Q: The target is ferrous iron transport protein A from Saprospirales: MNTLTTTTAFKGVVSSTPPNNIISHFTNDQVAGKLMSMGVLPGSRIELIRKAPLGGGWYVRVDRQIIALRKEELDCIVTQKW

The starting antibody Fv is: VH: EVQLVQSGAEVKKPGASVKVSCKASGYSFKYREMHWVRQAPGQGLEWIGYIIPHYGFTTYRRKFQGRVTMTADTSTSTVYMELSSLRSEDTAVYYCARLGYFPAALDYWGQGTLVTVSS VL: DVQVTQSPSSLSASVGDRVTITCRSSQSALDSNGKNLLSWYLHKPGKAPQLLIYEASNRASGVPDRFSGSGSGTDFTLTISSLQPEDFATYYCQQYDNQKITFGQGTKVEIK

The two are predicted to dock like this:
Amino acid sequence: MNTLTTTTAFKGVVSSTPPNNIISHFTNDQVAGKLMSMGVLPGSRIELIRKAPLGGGWYVRVDRQIIALRKEELDCIVTQKW
Amino acid sequence: EVQLVQSGAEVKKPGASVKVSCKASGYSFKYREMHWVRQAPGQGLEWIGYIIPHYGFTTYRRKFQGRVTMTADTSTSTVYMELSSLRSEDTAVYYCARLGYFPAALDYWGQGTLVTVSS
Amino acid sequence: DVQVTQSPSSLSASVGDRVTITCRSSQSALDSNGKNLLSWYLHKPGKAPQLLIYEASNRASGVPDRFSGSGSGTDFTLTISSLQPEDFATYYCQQYDNQKITFGQGTKVEIK
């Protein structure tokens, strides 16, 4: 399993961040519980769309849905390139 | 080499429960989805659900909700599927199968466990 | 719920024949990357299913070149270009969508 670090994969720079990664795991189990309840799971495809207008987060596509994640939540996501 | 080795065949009476094990080796077990699929005699493959071992996160097909419980023991790299309130139509071969992320497909399968439910 | 239908349910063919099996889904298999999350399996009695094709058209490791997959979106085809005696089996297509798995009902291929 090849992984990009959480800090590299989804640090909020869309034009320089590779899209369409597969989630491997999370670095914080409490955040993981929240994310999984929202359908953000190991095995999900995730793509950064854009920064939220008022800051503090990102709109992402996870599988077939678009959700807003805070930077702290994004930083917990470990991905592997597709 | 990836291997999934399942527990042996079971014979059960209606109303009982069965617990099938699937021991994994040869890969990083704890974050990979482990799926369960069954095939009843004369029928096609039927998906039951999956577990993500480290998180204990499960999703079950609606028809099995309330009767199936999947658990994992990461120290032994083993997944368990328990099916309760058994009926004759639960007679089937039960397979565990690993989801591969590259591909997103069931790339490795256990050998199967025959569960027979009869009076 | 995603529904996946295979056609035909069964067929008989001779060694050397070209065989095609179709798979139709009620929901597009394309993911956000433009990959079709549709797989094909071979299943023989007494054995575990074997992955043949993933992402609609990629052969799994060790699968002979006579097996090929095609299609996109909702319509997919498995082709066996020259049927061999060892190819009699039941074939299943399978869609993966949002961590859920749906199998087609299967296609039994019998050698005449």
């Amino acid at each position: 399993m090849n992984t990009l670090t959480t800090t590299t994969a989804f640090k909020g720079v869309v034009s320089s961040t590779p899209p369409n990664n597969i989630i491997s795991h999370f670095t914080n189990d409490q955040v993981a519980g929240k994310l999984m309840s929202m359908g953000v799971l190991p095995g999900s495809r995730i793509e950064l769309i854009r920064k939220a207008p008022l800051g503090g987060g990102w709109y992402v596509r996870v599988d077939r849905q678009i959700i807003a994640l805070r930077k702290e939540e994004l930083d917990c996501i470990v991905t592997q390139k597709w | 080499e990836v291997q999934l080795v399942q527990s042996g065949a079971e014979v059960k009476k209606p109303g009982a429960s069965v617990k099938v094990s699937c021991k994994a080796s040869g890969y990083s077990f704890k974050y990979r989805e482990m799926h369960w699929v069954r095939q009843a005699p004369g029928q096609g493959l039927e998906w039951i659900g999956y577990i993500i071992p480290h998180y204990g996160f499960t999703t079950y097909r609606r028809k099995f909700q309330g009767r199936v419980t999947m658990t994992a023991d990461t120290s032994t790299s083993t997944v368990y599927m328990e099916l309760s309130s058994l009926r004759s139509e639960d007679t089937a071969v039960y397979y565990c199968a690993r989801l591969g992320y590259f591909p997103a497909a069931l790339d490795y399968w256990g050998q199967g466990t025959l569960v027979t439910v009869s009076s | 719920d995603v529904q996946v239908t295979q056609s035909p349910s069964s067929l008989s063919a001779s060694v050397g024949d070209r065989v095609t099996i179709t798979c139709r889904s009620s929901q597009s298999a394309l993911d956000s990357n433009g990959k079709n999350l549709l797989s094909w399996y071979l299943h023989k009695p007494g054995k575990a299913p074997q992955l043949l094709i993933y992402e609609a058209s990629n052969r799994a490791s060790g699968v002979p070149d006579r097996f090929s997959g095609s299609g996109s979106g909702t319509d997919f085809t498995l082709t066996i270009s020259s049927l061999q005696p060892e190819d009699f089996a039941t074939y299943y297509c399978q869609q993966y969508d949002n961590q859920k798995i749906t199998f087609g009902q299967g296609t039994k291929v019998e050698i005449k």

Where do they meet?

A: The heavy chain covers the target's His25, Phe26, Met36 and Pro42, the light chain faces Arg45 and Arg64, and both reach Trp82. Every structure and outcome here comes from computation, not experiment. Numbering is sequential along each chain, and residues given no chain label are the target's.

Q: Heavy-chain Tyr31 rests on His25, light-chain Ser28's backbone hydrogen-bonds to Arg64, and light-chain Tyr96 has no steady contact. With heavy-chain Y31P plus light-chain S28R+Y96A, do we lose affinity?

A: Yes, predicted affinity falls. No reliable pose emerges, so contacts cannot explain the loss.

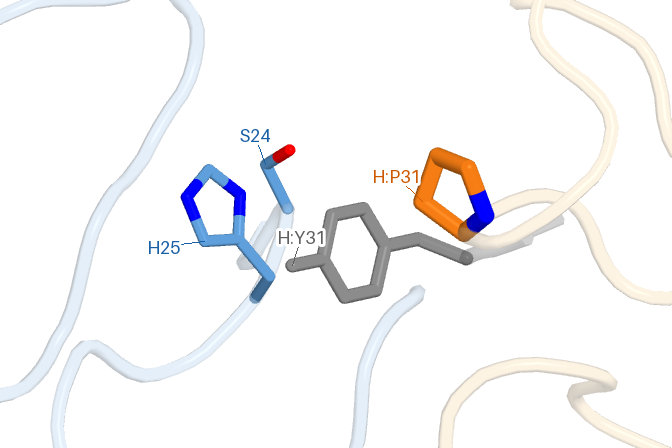
Heavy-chain Y31P overlaid near Ser24 and His25, with the old side chain gray, the new orange and the target blue. Throughout, dashed lines are the polar contacts of just the one model drawn; only those that persist from model to model count as bonds in the text.

Q: Heavy-chain Y31F+R32D changes that His25 contact and an arginine with no steady partner. Tighter or looser?

A: Looser, by prediction. The variant's placement is uncertain, and the start remains the incumbent.

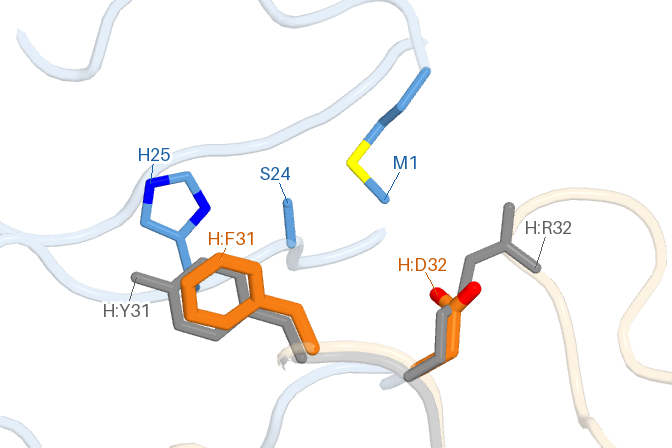
Heavy-chain Y31F+R32D overlaid near Ser24 and His25.

Q: Heavy-chain Phe102 touches Ile22, Gln80, Lys81 and Trp82, while heavy-chain Gly100 and Pro103 lack steady contacts. Does heavy-chain G100Y+F102P+P103S make a better or worse binder?

A: A far better predicted binder, and the new incumbent. The pose shifts: heavy-chain Tyr100 meets Trp82, heavy-chain Pro102 fits against Pro18, Ile22 and Trp82, and heavy-chain Ser103 stays free of steady contacts. The backbones of heavy-chain Tyr101 and Pro102 now hydrogen-bond to Arg45. Proline may hold the loop in a suitable shape, though no mutation is isolated.

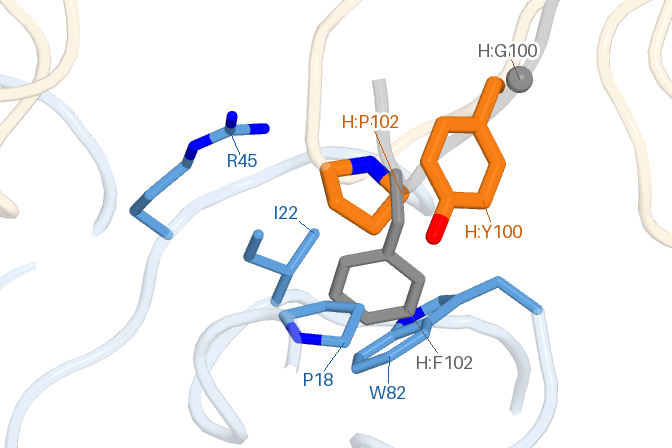
Heavy-chain G100Y+F102P by Ile22, Arg45 and Trp82, with the old binder overlaid on the new pose.

Q: Heavy-chain Y100L+A105P replaces the tyrosine on Trp82 and a noncontacting alanine. Briefly, the effect on binding?

A: It impairs predicted binding. Neither new residue holds the target, and heavy-chain Tyr101 loses Pro42 and its Arg45 bond. Leucine may substitute poorly for a broad ring against tryptophan.

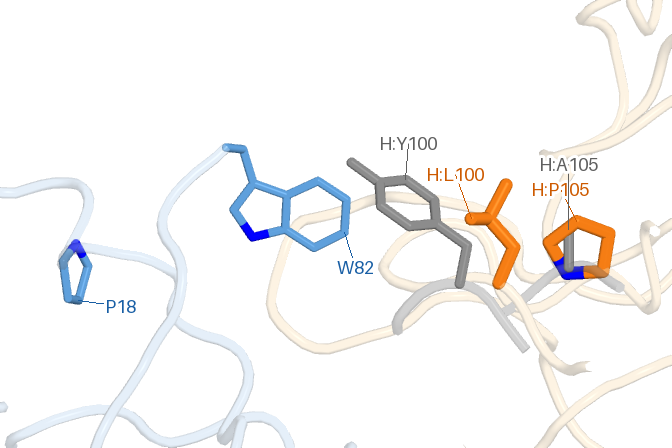
Heavy-chain Y100L+A105P near Pro18 and Trp82.

Q: Heavy-chain Arg32 now lies against Trp82, light-chain Asp31 salt-bridges Arg45, and light-chain Leu37 flanks that arginine. Evaluate heavy-chain R32P plus light-chain D31G+L37D.

A: Computed affinity decreases sharply. The proline and glycine lose those contacts, and light-chain Asp37 takes over the salt bridge in a shifted pose. Heavy-chain Tyr101 loses Trp82 and its Arg45 bond, suggesting that charge pairing alone cannot replace the surrounding fit.

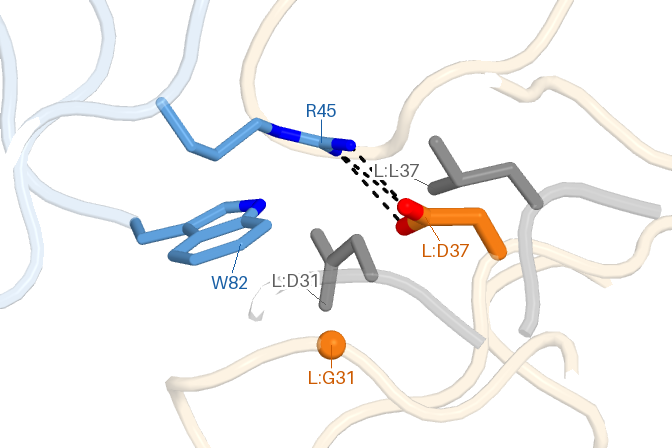
Light-chain D31G+L37D near Arg45 and Trp82.

Q: Heavy-chain Tyr55 hydrogen-bonds to Phe26's backbone and nestles among Phe26, Ala32, Met36 and Pro42. Heavy-chain Ile52 also meets Pro42, and heavy-chain Tyr31 meets His25. Does heavy-chain Y31A+I52V+Y55F cost affinity?

A: Yes, predicted affinity falls steeply, with no dependable pose. Removing a bonding hydroxyl while shrinking two packing residues is a plausible cause.

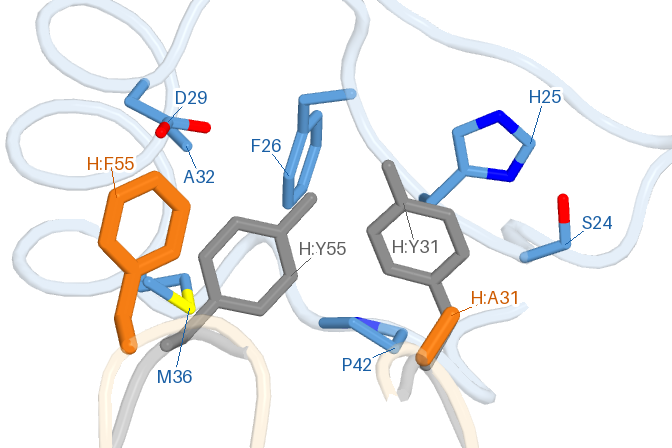
Heavy-chain Y31A+Y55F overlaid near His25, Phe26, Met36 and Pro42.

Q: Heavy-chain E33V+Y55I replaces a glutamate grazing Pro42 and the tyrosine bonded to Phe26. Tighter or looser than the incumbent?

A: Much looser in the prediction, and not reliably placed. Isoleucine has neither ring nor hydroxyl, so hydrophobicity alone may not satisfy this patch.

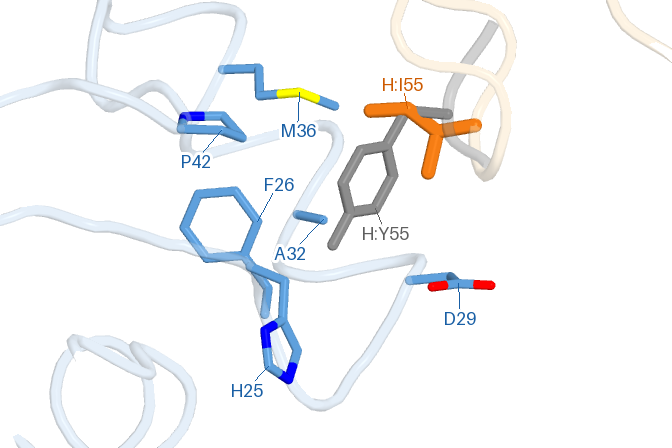
Heavy-chain Y55I overlaid near Phe26, Ala32, Met36 and Pro42.

Q: Heavy-chain Y31G plus light-chain S32R changes the ring on His25 and a serine brushing Asn21 and Arg45. A better binder or a worse one?

A: A far worse one, as modelled, with no trustworthy pose. Glycine gives up packing, and the added positive charge might be repelled by the target's arginines.

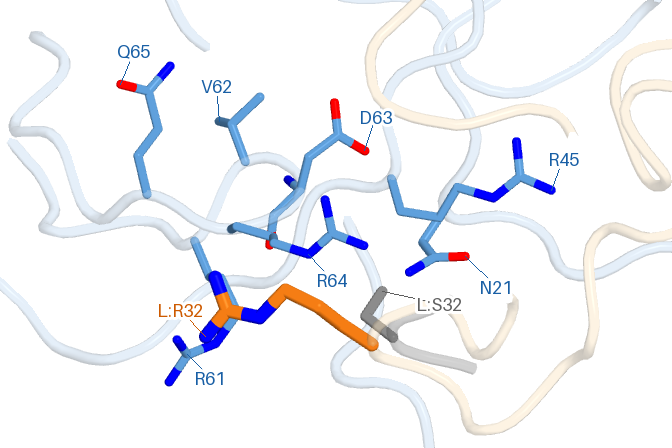
Light-chain S32R overlaid near Arg45, Arg61 and Arg64.

Q: Heavy-chain Tyr100 contacts Trp82, and light-chain Gln99 contacts Leu41. What does heavy-chain Y100I plus light-chain Q99L do to binding?

A: It greatly impairs predicted binding. The antibody sits differently, with the leucine on Ser24 and Pro42 and the isoleucine just reaching Asp29. Either original residue may help set the orientation.

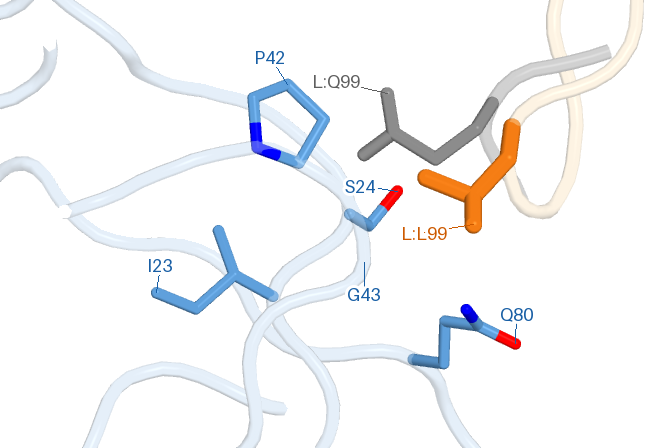
Light-chain Q99L by Ser24 and Pro42, with the old binder overlaid on the new pose.

Q: Heavy-chain Glu33 only skims Pro42, as light-chain Ser32 does Asn21 and Arg45. Evaluate heavy-chain E33Q plus light-chain S32F.

A: Predicted affinity increases, and this variant becomes the incumbent. The glutamine hydrogen-bonds to Pro42's backbone, its amide offering a donor that glutamate lacks. The phenylalanine spreads over Arg45, Ile46, Glu47, Arg61 and Asp63, probably exploiting the carbon-rich stems of charged side chains. Either mutation, or both, could supply the gain.

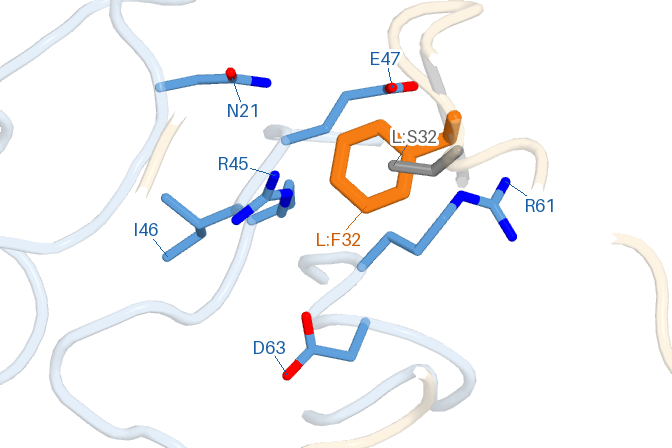
Light-chain S32F among Arg45, Ile46, Glu47, Arg61 and Asp63.

Q: Light-chain Asn33 hydrogen-bonds to Asn21, and heavy-chain Tyr100 still meets Trp82. Do we lose affinity with heavy-chain Y100P plus light-chain N33G?

A: Yes, computed affinity falls. Both contacts vanish, and heavy-chain Tyr101 loses Trp82 and trades its Arg45 bond for one to Gln80. The disturbance seems to spread along the loop.

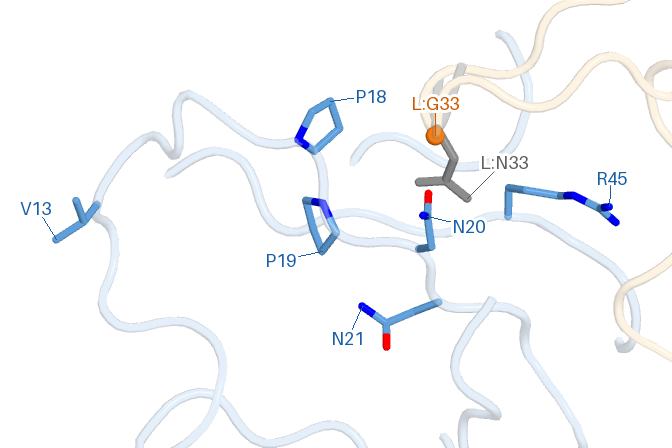
Light-chain N33G near Pro18, Asn20 and Asn21.

Q: Heavy-chain K30S+Y100L+S103D changes a noncontacting lysine, the tyrosine on Trp82 and a serine grazing Arg45. Tighter or looser?

A: Looser, by prediction. None of the replacements makes steady contact. As in the other variant with this leucine, heavy-chain Tyr101 loses Pro42 and its Arg45 bond, suggesting that heavy-chain Tyr100 braces its neighbour.

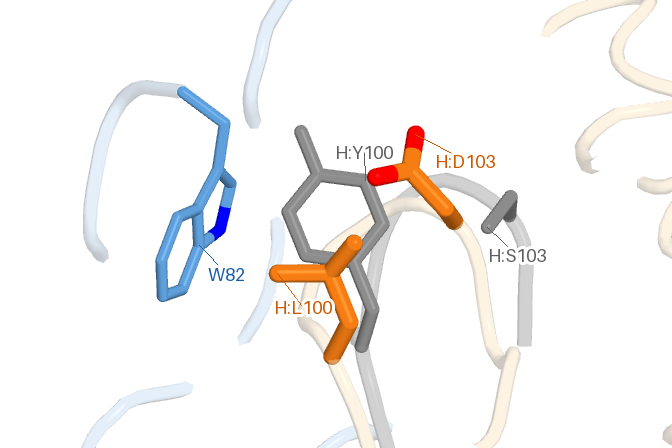
Heavy-chain Y100L+S103D near Trp82.

Q: Heavy-chain Y31T+I52D plus light-chain F32L alters the contacts with His25, Pro42 and the patch around Ile46. Better or worse?

A: A far worse predicted binder. Threonine loses His25, and leucine no longer covers Glu47 or Asp63. Aspartate still touches Pro42, but placing a charge against that nonpolar ring is probably costly.

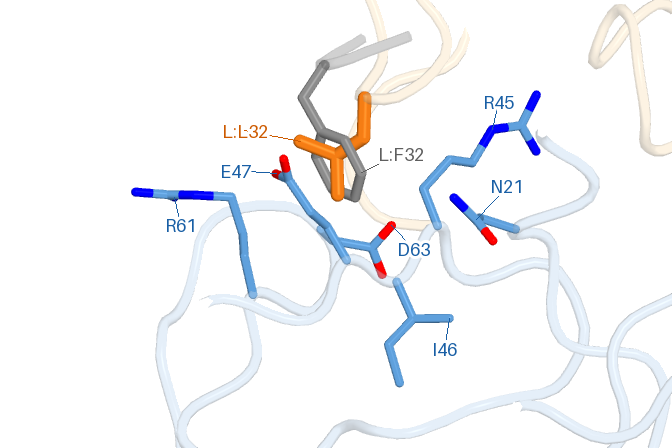
Light-chain F32L near Arg45, Ile46 and Arg61.

Q: Heavy-chain Tyr50 brushes Leu41, light-chain Asp31 pairs with Arg45, and light-chain Phe32 covers the Ile46 patch. How does heavy-chain Y50W plus light-chain D31Y+F32Q affect binding?

A: It impairs modelled binding. The tryptophan settles on Leu41 and the new tyrosine on Arg45, Arg64 and Trp82, but the salt bridge disappears and glutamine makes only glancing contact. Heavy-chain Tyr100 and Tyr101 also lose Trp82. The added bulk apparently cannot repay these losses.

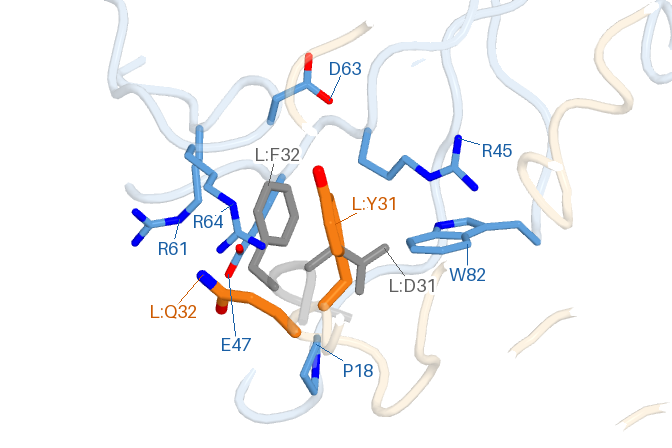
Light-chain D31Y+F32Q near Arg45, Arg61, Arg64 and Trp82.

Q: Heavy-chain Tyr101 spans Ile22, Pro42, Gly43 and Trp82. Evaluate heavy-chain Y101T plus light-chain F32Y, which adds a hydroxyl at the Ile46 patch.

A: Expected affinity decreases greatly. The new tyrosine hydrogen-bonds to the backbone from Arg45 to Glu47, yet light-chain Leu37 loses Arg45. Threonine keeps the backbone bond to Arg45 but misses Ile22 and Pro42. Lost packing may outweigh the extra bonds.

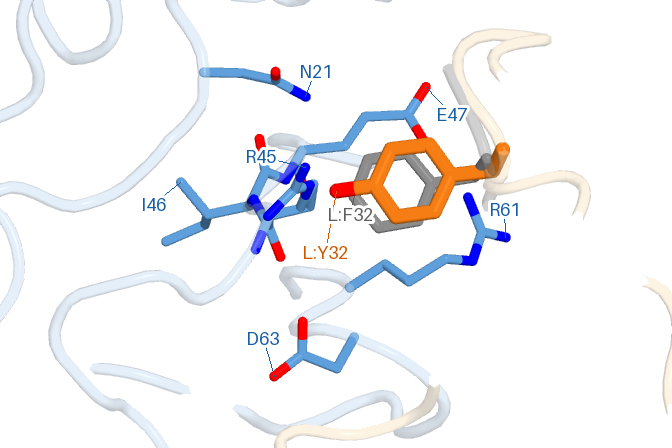
Light-chain F32Y near Arg45, Ile46 and Glu47.

Q: Heavy-chain Y31T+Y55K replaces the rings on His25 and Phe26, and light-chain Q99N shortens a glutamine touching Leu41 and bonded to Ser44. Together, do they lose affinity?

A: Yes, predicted affinity drops heavily, leaving no credible pose. Lysine probably suits the nonpolar Met36 patch poorly, and asparagine may fall short of Ser44.

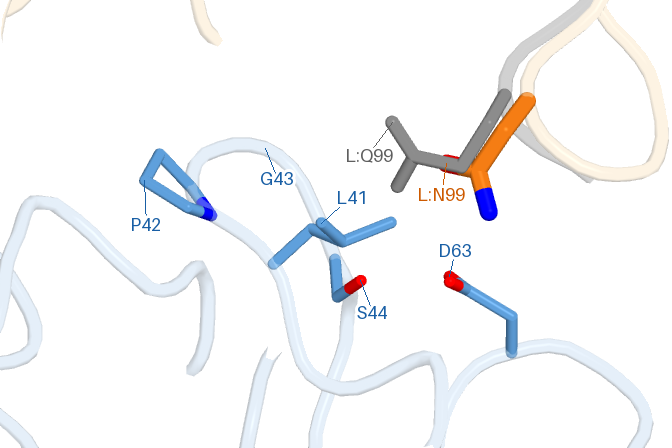
Light-chain Q99N overlaid near Leu41 and Ser44.

Q: Heavy-chain Pro102 touches Ile22 and Trp82 and bonds to Arg45, while light-chain Phe32 covers the Ile46 patch. Is heavy-chain P102S plus light-chain F32S tighter or looser?

A: Looser, as computed. Heavy-chain Ser102 keeps the Arg45 bond and adds one to Trp82's backbone but loses Ile22, while light-chain Ser32 merely grazes Arg45 and Glu47. Again, an extra bond seems not to replace packing.

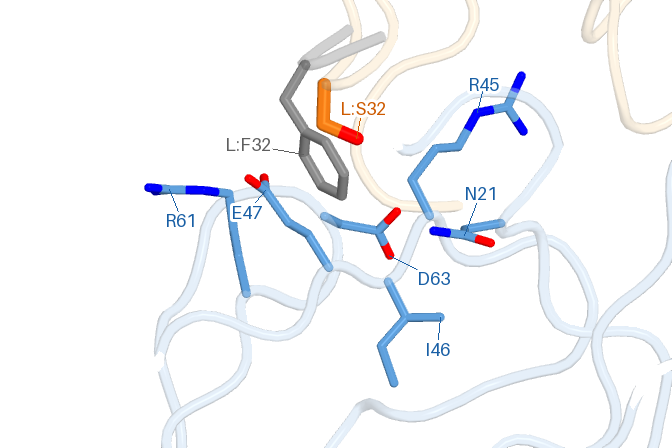
Light-chain F32S near Arg45, Ile46 and Glu47.

Q: Which design ranks highest overall?

A: The one carrying heavy-chain E33Q+G100Y+F102P+P103S plus light-chain S32F, predicted to bind far better than the start: VH: EVQLVQSGAEVKKPGASVKVSCKASGYSFKYRQMHWVRQAPGQGLEWIGYIIPHYGFTTYRRKFQGRVTMTADTSTSTVYMELSSLRSEDTAVYYCARLYYPSAALDYWGQGTLVTVSS VL: DVQVTQSPSSLSASVGDRVTITCRSSQSALDFNGKNLLSWYLHKPGKAPQLLIYEASNRASGVPDRFSGSGSGTDFTLTISSLQPEDFATYYCQQYDNQKITFGQGTKVEIK

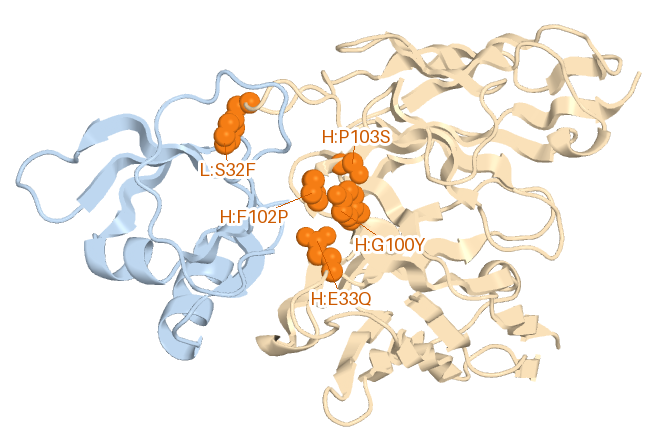
The whole final complex, target pale blue and binder pale orange, with side chains that differ from the start as orange spheres.

Q: What does this target want from a binder?

A: The predictions favor aromatic packing anchored by backbone hydrogen bonds, though grouped mutations leave each residue's share uncertain. On the heavy chain, that means tyrosines at 31 for His25, 55 for Phe26 and Met36, 100 for Trp82, and 101 for Ile22 and Pro42. Heavy-chain Pro102 supplies a backbone bond to Arg45, while heavy-chain Gln33 and Ile52 offer a donor and a nonpolar surface to the target's Pro42.

On the light chain, they favor phenylalanine at 32 over the Ile46 patch, aspartate at 31 and leucine at 37 around Arg45, and amides at 33 and 99 for Asn21 and Ser44. They disfavor shrinking the contact tyrosines, putting charges on nonpolar patches, and trading broad packing for extra polar bonds.